Nanobody substitutions against bacteriohemerythrin

The target is bacteriohemerythrin from Methylococcales: MSLMTWTIEQHGTNVSFADTEHQKVFHNLNILYDLRMEGAGTPEITEQLNVLLAIVADHFSHEETEMRVKKFIDYERHKIEHDELINTCTAMEIKIKAGELELTERICQLIKSWFESHIPEYDRAYSEALNG

The starting nanobody, numbered sequentially along its chain, is: EVQLVESGGGVVQPGGSLRLSCVASRILDDDTMMAWYRQTPGNQRDWLATILYDVVPAYADSVKGRFTVSRDNAKNTVYLQMNSLRPEDTALYYCRDRERNYWGQGTLVTVSS

This is the structural model for those sequences.
């Protein structure tokens, strides 16, 4: 049973690259979750978390570039949401690598919850601008 | 429904310190993601700090090293300790329940000589 299942109904943005990249994010969060549930050690968890964060950062950069190029009215508010997640996850990664925090099922659920709320609230809002 | 009430704002000279409090009307558990923002007139709210658990703080570059976020879940309270304050820190400061997307009404911090 996957932590996240991408569906067009719940997660579709009507923007092709975003839908594709969101699926890649979901896939890699599922890998991280599965490693945690299988009892993988800190090196394996840290490696996958690093992979996930790189994918997320690349995706956010792509969205931000397109929003800027298309002069999307809410670009600044959208970027602030991205910056908060990236900084929070980076701080978390540092602590996990240092052995000061364990990656828990709950942390995976919080990342899931962030995307479940962010995609419909912020990403769908750029659909018209990015497709124009 | 969550109500968030910020307090502790006031007037302080440059180089001074203030401690802001944010009291929540609901029990804050360890996995509640709480954040601090600030806003100057005519601008959007800028993110300052977020705390997940009592051990995962994250900060915007503009306040890193000067501000510290912390929480006391027994008191349903999140704190922002602000040191080495500068005139550009003058703003209305808000706390936010990041999971439920609730905002407080804000507390004003004025840094001036």
């Amino acid at each position: 049973m996957s932590l996240m299942t991408w569906t067009i109904e719940q997660h579709g943005t009507n923007v092709s690259f975003a839908d594709t990249e969101h699926q890649k994010v979901f896939h890699n969060l599922n890998i991280l979750y599965d490693l945690r549930m299988e009892g993988a050690g800190t090196p394996e968890i840290t490696e996958q978390l690093n992979v996930l964060l790189a994918i997320v950062a690349d995706h956010f950069s792509h969205e931000e570039t397109e929003m800027r190029v298309k002069k999307f009215i809410d670009y600044e508010r959208h970027k602030i949401e991205h910056d908060e997640l990236i900084n929070t996850c980076t701080a978390m990664e540092i602590k996990i690598k240092a052995g000061e925090l364990e990656l828990t099922e709950r942390i995976c659920q919080l990342i899931k919850s962030w995307f479940e709320s962010h995609i419909p609230e912020y990403d769908r809002a750029y659909s018209e601008a990015l497709n124009g | 429904e969550v109500q968030l009430v910020e307090s502790g704002g006031g007037v302080v000279q440059p180089g001074g310190s203030l401690r802001l409090s944010c009291v929540a009307s609901r029990i804050l558990d360890d996995d509640t993601m709480m954040a601090w923002y600030r806003q100057t007139p005519g601008n959007q709210r800028d993110w300052l700090a977020t705390i997940l658990y009592d051990v995962v703080p994250a900060y915007a570059d503009s306040v890193k090293g000067r501000f510290t976020v912390s929480r006391d879940n027994a008191k349903n309270t999140v704190y922002l300790q602000m040191n080495s304050l500068r005139p550009e820190d003058t703003a209305l400061y808000y706390c936010r329940d990041r999971e439920r997307n609730y905002w407080g009404q804000g507390t004003l911090v004025t840094v001036s000589s």

All structures and outcomes here are computed rather than measured, and each change in binding reflects how a prediction rates that variant's interface.

A58G, in CDR2, gives a poorer predicted binder than the starting design, our initial incumbent. The alanine methyl rests against target N87 and T88, whereas glycine makes no steady contact and the pose shifts. Even this small side chain probably helps seat the nanobody on the helix.

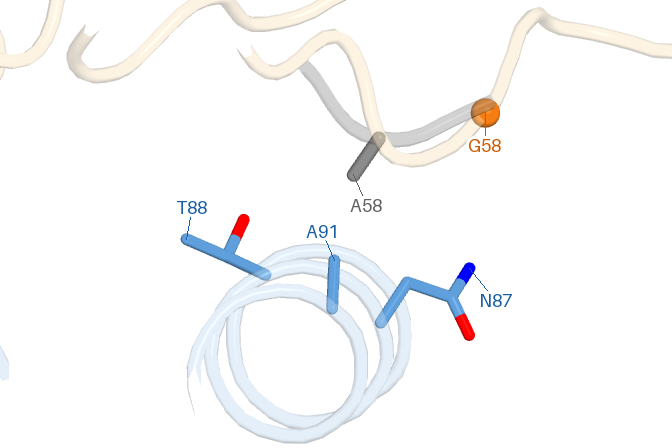
A58G is shown beside target N87, T88 and A91, with the old side chain gray, the new one orange and target residues blue. Each close-up shows one of several predicted models, with close polar atoms joined by dashes; the discussion ignores those that don't recur across predictions.

T50L, also in CDR2, makes a poorer predicted binder. Threonine both touches target E84 and hydrogen bonds to it. Leucine lies against target E84 and T88 but has no hydroxyl to offer the carboxylate, and the added nonpolar contact apparently does not compensate.

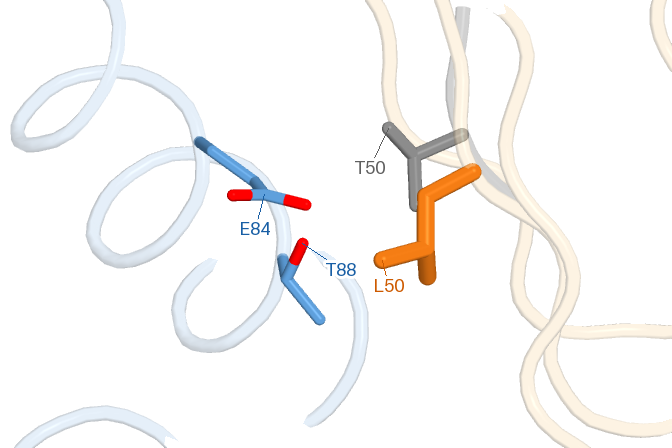
T50L is shown with target E84 and T88.

With L52M in CDR2, the design is a poorer predicted binder. Both side chains contact target L110, so the contacts do not explain the difference. Methionine's greater flexibility may carry a cost.

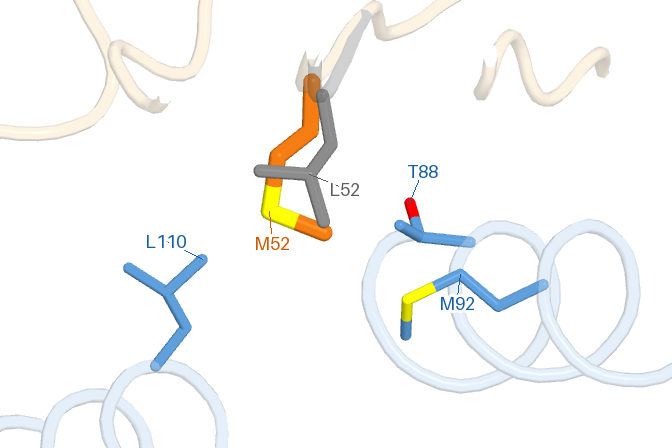
L52M is shown near target T88, M92 and L110.

R98Y, in CDR3, yields a far poorer predicted binder. Arginine forms salt bridges with target E81 and E84 and also lies against E84. The tyrosine variant cannot be placed reliably on the target, which suggests that a positive charge between these two acids anchors the complex.

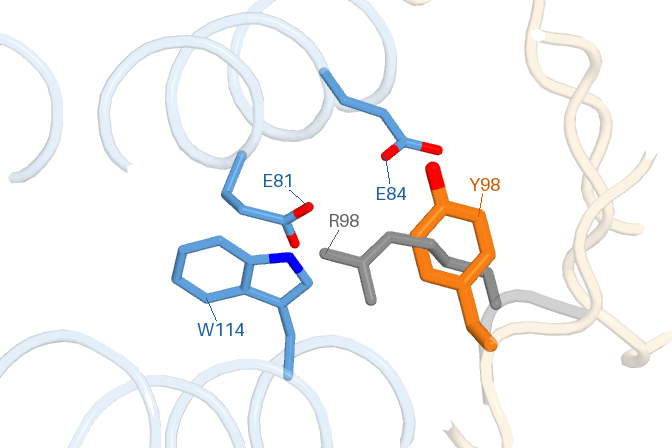
R98Y is overlaid on the incumbent's pose, with target E81, E84 and W114.

The T50V design is a poorer predicted binder. Valine keeps the shape of threonine but replaces its hydroxyl with a methyl, losing the hydrogen bond to target E84 and only grazing E84 and T88. Together with the leucine result, this points to the hydroxyl as the useful feature.

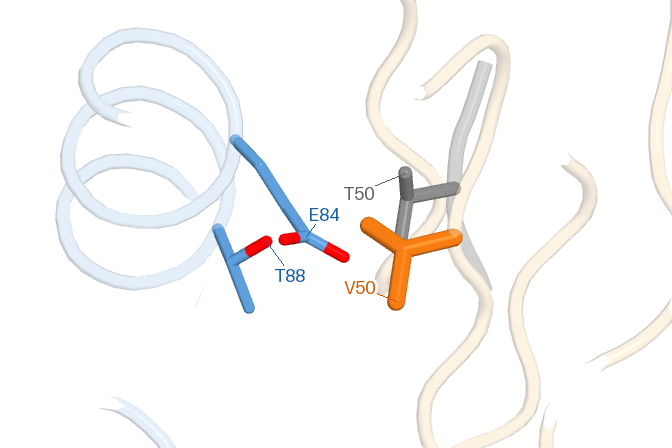
T50V is shown beside target E84 and T88.

Y53F, in CDR2, produces a better predicted binder. Tyrosine hydrogen bonds to target T104 and contacts I107. Phenylalanine gives up that bond but sits against both target L101 and I107, a nonpolar patch that plausibly suits a bare ring. Y53F is carried forward as the incumbent.

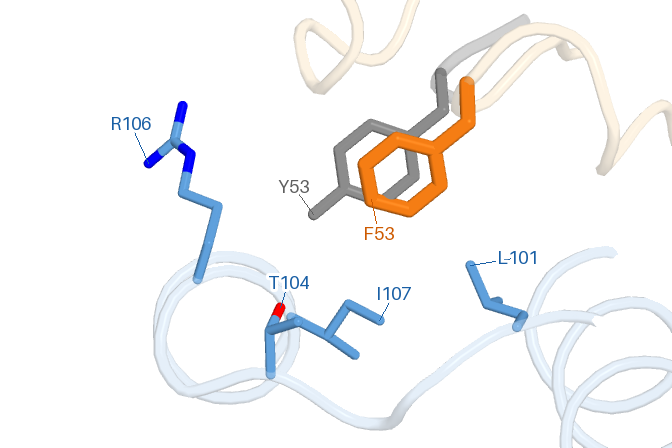
Y53F is shown among target L101, T104, R106 and I107.

V56L, in CDR2, leaves a poorer predicted binder. Valine fits against target A91 and M92, while leucine here only brushes A91 and K95. The neighboring binder V55 also loses a backbone hydrogen bond to target K95, so the longer side chain may disturb how the loop sits.

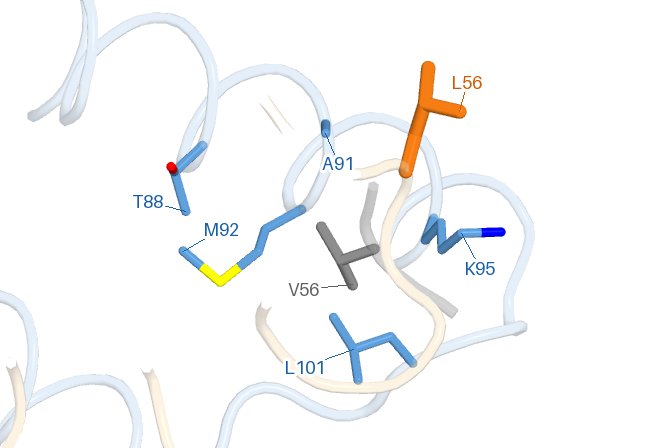
V56L is shown with target T88, A91, M92, K95 and L101.

Substituting R96M in CDR3 gives a poorer predicted binder. Arginine forms a salt bridge with target E81, and methionine finds no stable partner. A long but neutral side chain seems inadequate opposite this acid.

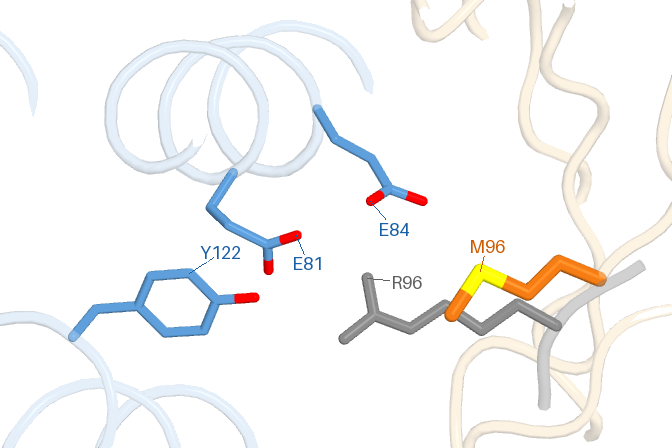
R96M is shown near target E81, E84 and Y122.

M33P/N101D is a far better predicted binder. In CDR1, methionine's contact with target T88 gives way to proline's with target L110, while binder L52 moves from L110 to target T88 and M92. Proline may stiffen the loop and allow a better arrangement of nonpolar groups. In CDR3, an asparagine that scarcely reaches target E121 becomes an aspartate close to it, a pairing of like charges that offers no obvious benefit. Neither substitution is tested alone, so we cannot divide the credit. Both join Y53F in the new incumbent.

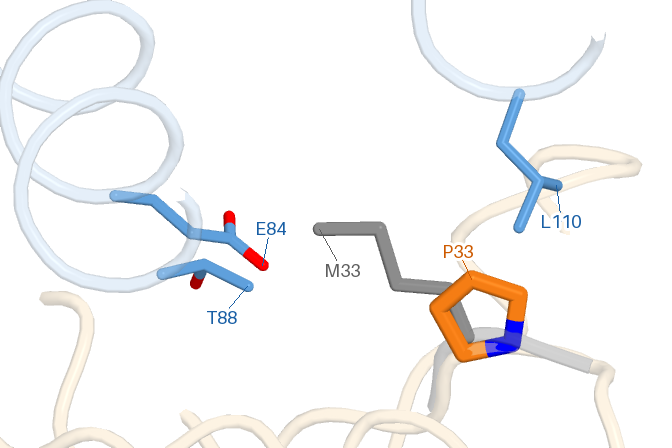
M33P is shown with target E84, T88 and L110.

A35K, at the end of CDR1, results in a far poorer predicted binder. Alanine hardly touches target E84, whereas lysine presses against it and forms a salt bridge. However, binder Y37 loses its hydrogen bond to E84, and binder R96 loses its salt bridge to target E81. The likely lesson is that extra bulk beside an already well-partnered acid disrupts more than it adds.

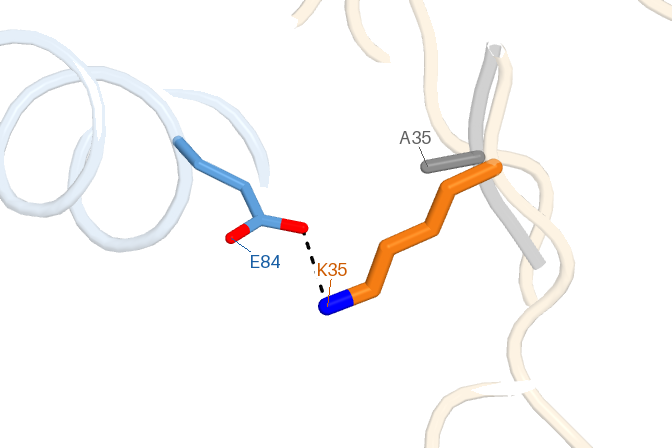
A35K is shown beside target E84.

With R96K we get a poorer predicted binder. Lysine keeps the positive charge, yet it makes no lasting contact in place of arginine's salt bridge to target E81. The reach and broad hydrogen-bonding tip of arginine appear to matter as well as its charge.

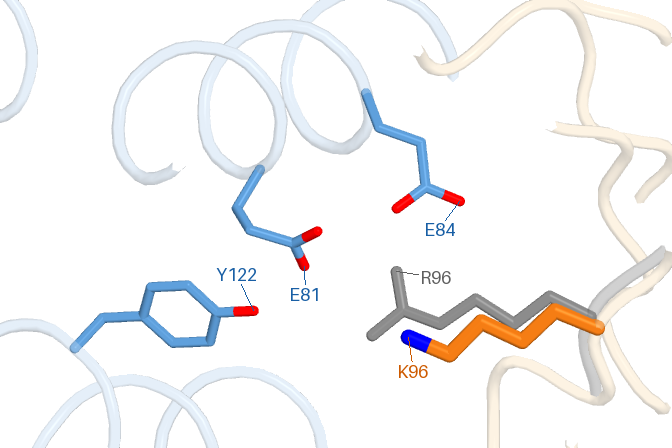
R96K is shown with target E81, E84 and Y122.

P33L makes the design a poorer predicted binder. Proline's contact with target L110 disappears, leucine only skims target T88, and binder L52 loses its own contact with T88. Nonpolar character alone seems insufficient, and proline's compact ring or constrained backbone may be what fits.

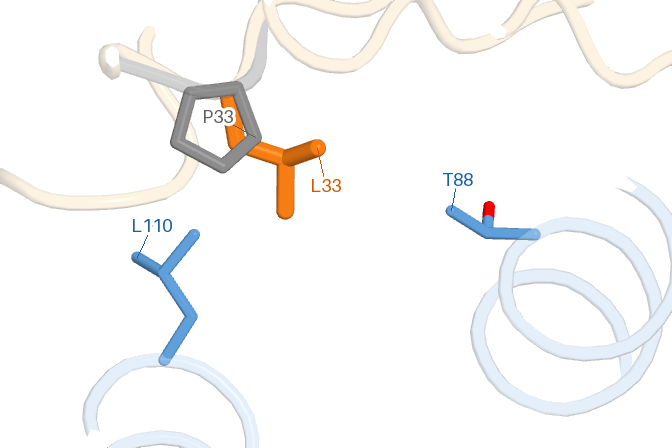
P33L is shown near target T88 and L110.

The pair V56L/E99N gives a far poorer predicted binder. This time leucine keeps valine's contacts with target A91 and M92, although binder L52 shifts from target T88 and M92 to L110. In CDR3, glutamate forms a salt bridge with target R106 and lies against L110, and the shorter, neutral asparagine does neither. That loss plausibly contributes, but V56L was already unfavorable in an earlier incumbent and E99N is not isolated.

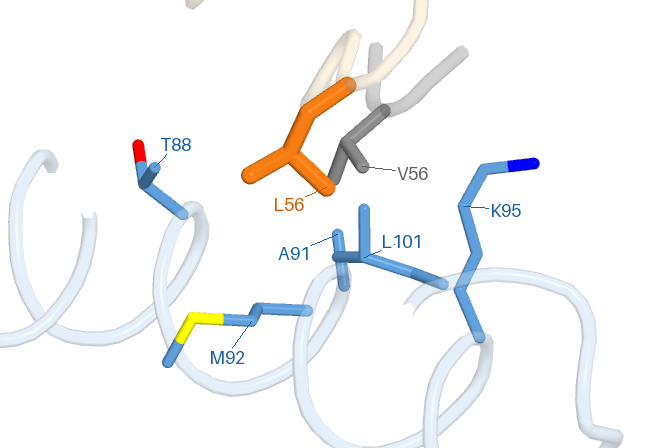
V56L, from the V56L/E99N design, is shown with target T88, A91, M92, K95 and L101.

D31Q, in CDR1, is about as good a predicted binder as the incumbent. Glutamine stays against target R106 and replaces aspartate's salt bridge with a hydrogen bond. Binder D29 picks up a salt bridge to R106, which may cover for the missing charge. The incumbent keeps D31.

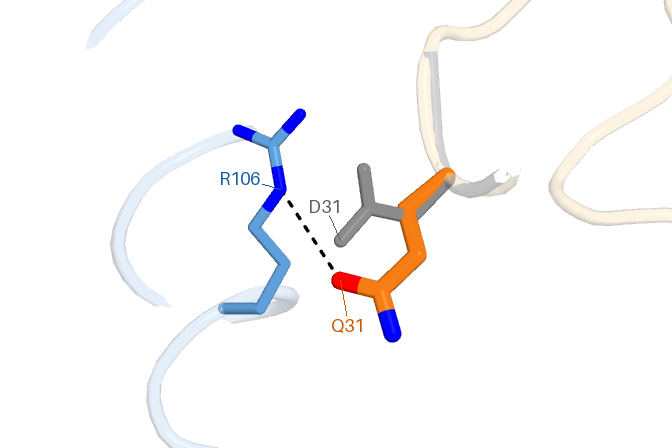
D31Q is shown beside target R106.

For P33N, the result is a far poorer predicted binder. Asparagine makes only glancing contact with target L110, where proline sat against it. Binder L52 again leaves target T88, and binder R96 loses its salt bridge to target E81. A polar amide probably suits this nonpolar neighbor badly and, like leucine, it lacks proline's backbone constraint.

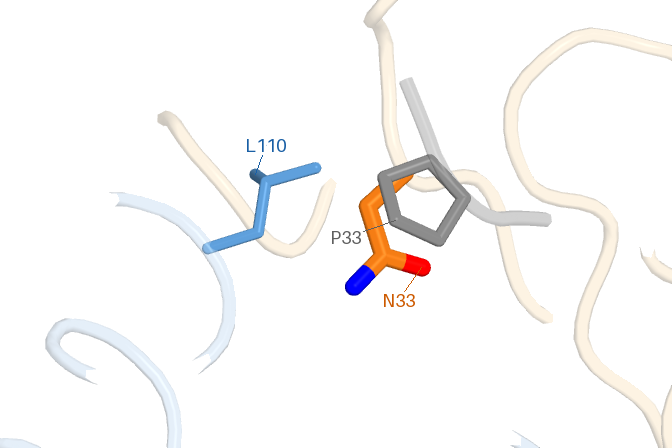
P33N is shown with target L110.

R96H yields a poorer predicted binder. Histidine is shorter than arginine and mostly uncharged at neutral pH, and it holds no steady contact once the salt bridge to target E81 is gone. Like methionine and lysine, it fails to engage this acid.

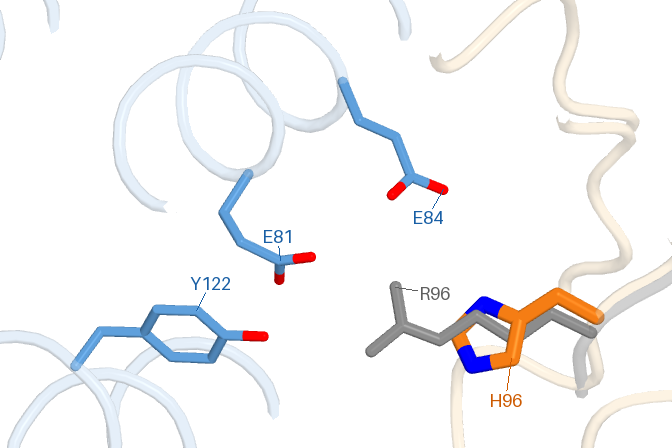
R96H is shown near target E81, E84 and Y122.

A far poorer predicted binder comes from V56E. Valine's fit against target A91 and M92 becomes a faint contact with A91 and K95, and no salt bridge forms with that lysine. Binder L52 and A58 also lose contact with target T88. A longer, charged side chain seems badly matched to this nonpolar spot.

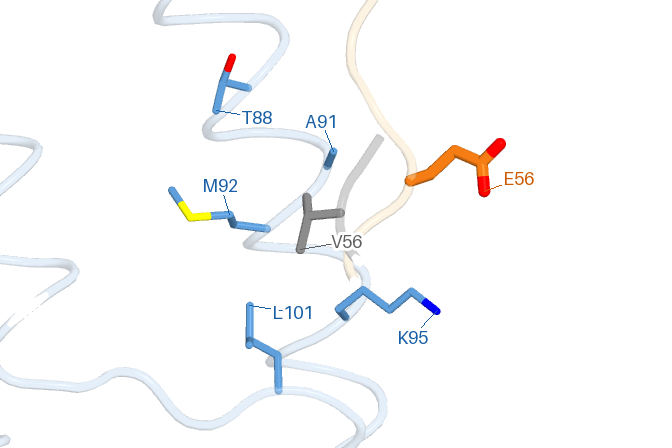
V56E is shown among target T88, A91, M92, K95 and L101.

A35I/Y59Q is a far poorer predicted binder. Isoleucine makes fuller contact with target E84 than alanine does, but binder Y37 loses its hydrogen bond to E84, as it did with A35K. In CDR2, tyrosine's slight contact with target N87 vanishes with glutamine. Crowding at binder position 35 would fit both designs, though Y59Q may share the responsibility here.

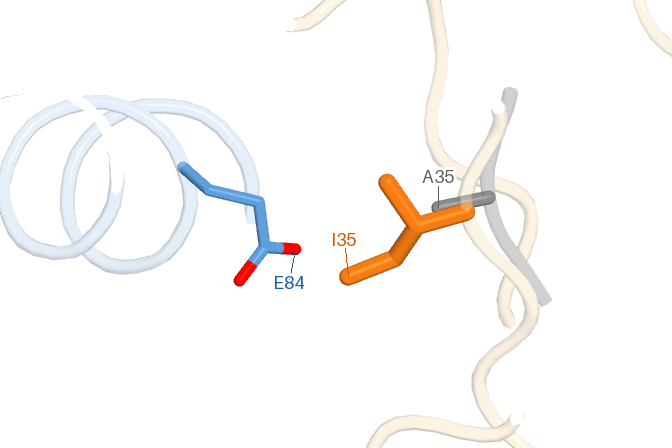
A35I is shown beside target E84.

The best design overall carries M33P/Y53F/N101D and is a far better predicted binder than the start, with a confidently modelled interface: EVQLVESGGGVVQPGGSLRLSCVASRILDDDTPMAWYRQTPGNQRDWLATILFDVVPAYADSVKGRFTVSRDNAKNTVYLQMNSLRPEDTALYYCRDRERDYWGQGTLVTVSS

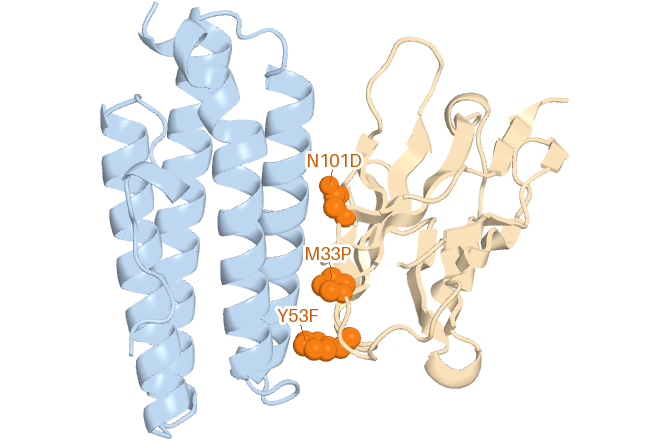
The whole final complex is shown with the target pale blue, the binder pale orange and the side chains that differ from the start as orange spheres.

Against this target, the predictions favor a binder that meets the acidic pair E81 and E84 with arginines and hydrogen-bond donors. Binder R98 bridges both acids, R96 reaches E81, and T50 and Y37 hydrogen bond to E84. The binder's framework adds W47 against target E84 and N87, and Q44 against target E76 and I80, although these positions were not varied.

Beside this polar center, the predictions favor closely fitted nonpolar side chains: binder A58 on target N87 and T88, L52 on T88 and M92, V56 on A91 and M92, F53 on L101 and I107, and P33 on L110. Target R106 pairs with binder E99 and D31, and glutamine is tolerated at binder position 31. Binder D101 is retained without evidence that it helps by itself.

The predictions argue against replacing either arginine, even with lysine at binder position 96, and against removing the hydroxyl at 50 or the methyl at 58. They also disfavor methionine at 52, added bulk at 35, longer or charged side chains at 56, and exchanging the proline at 33 for leucine or asparagine.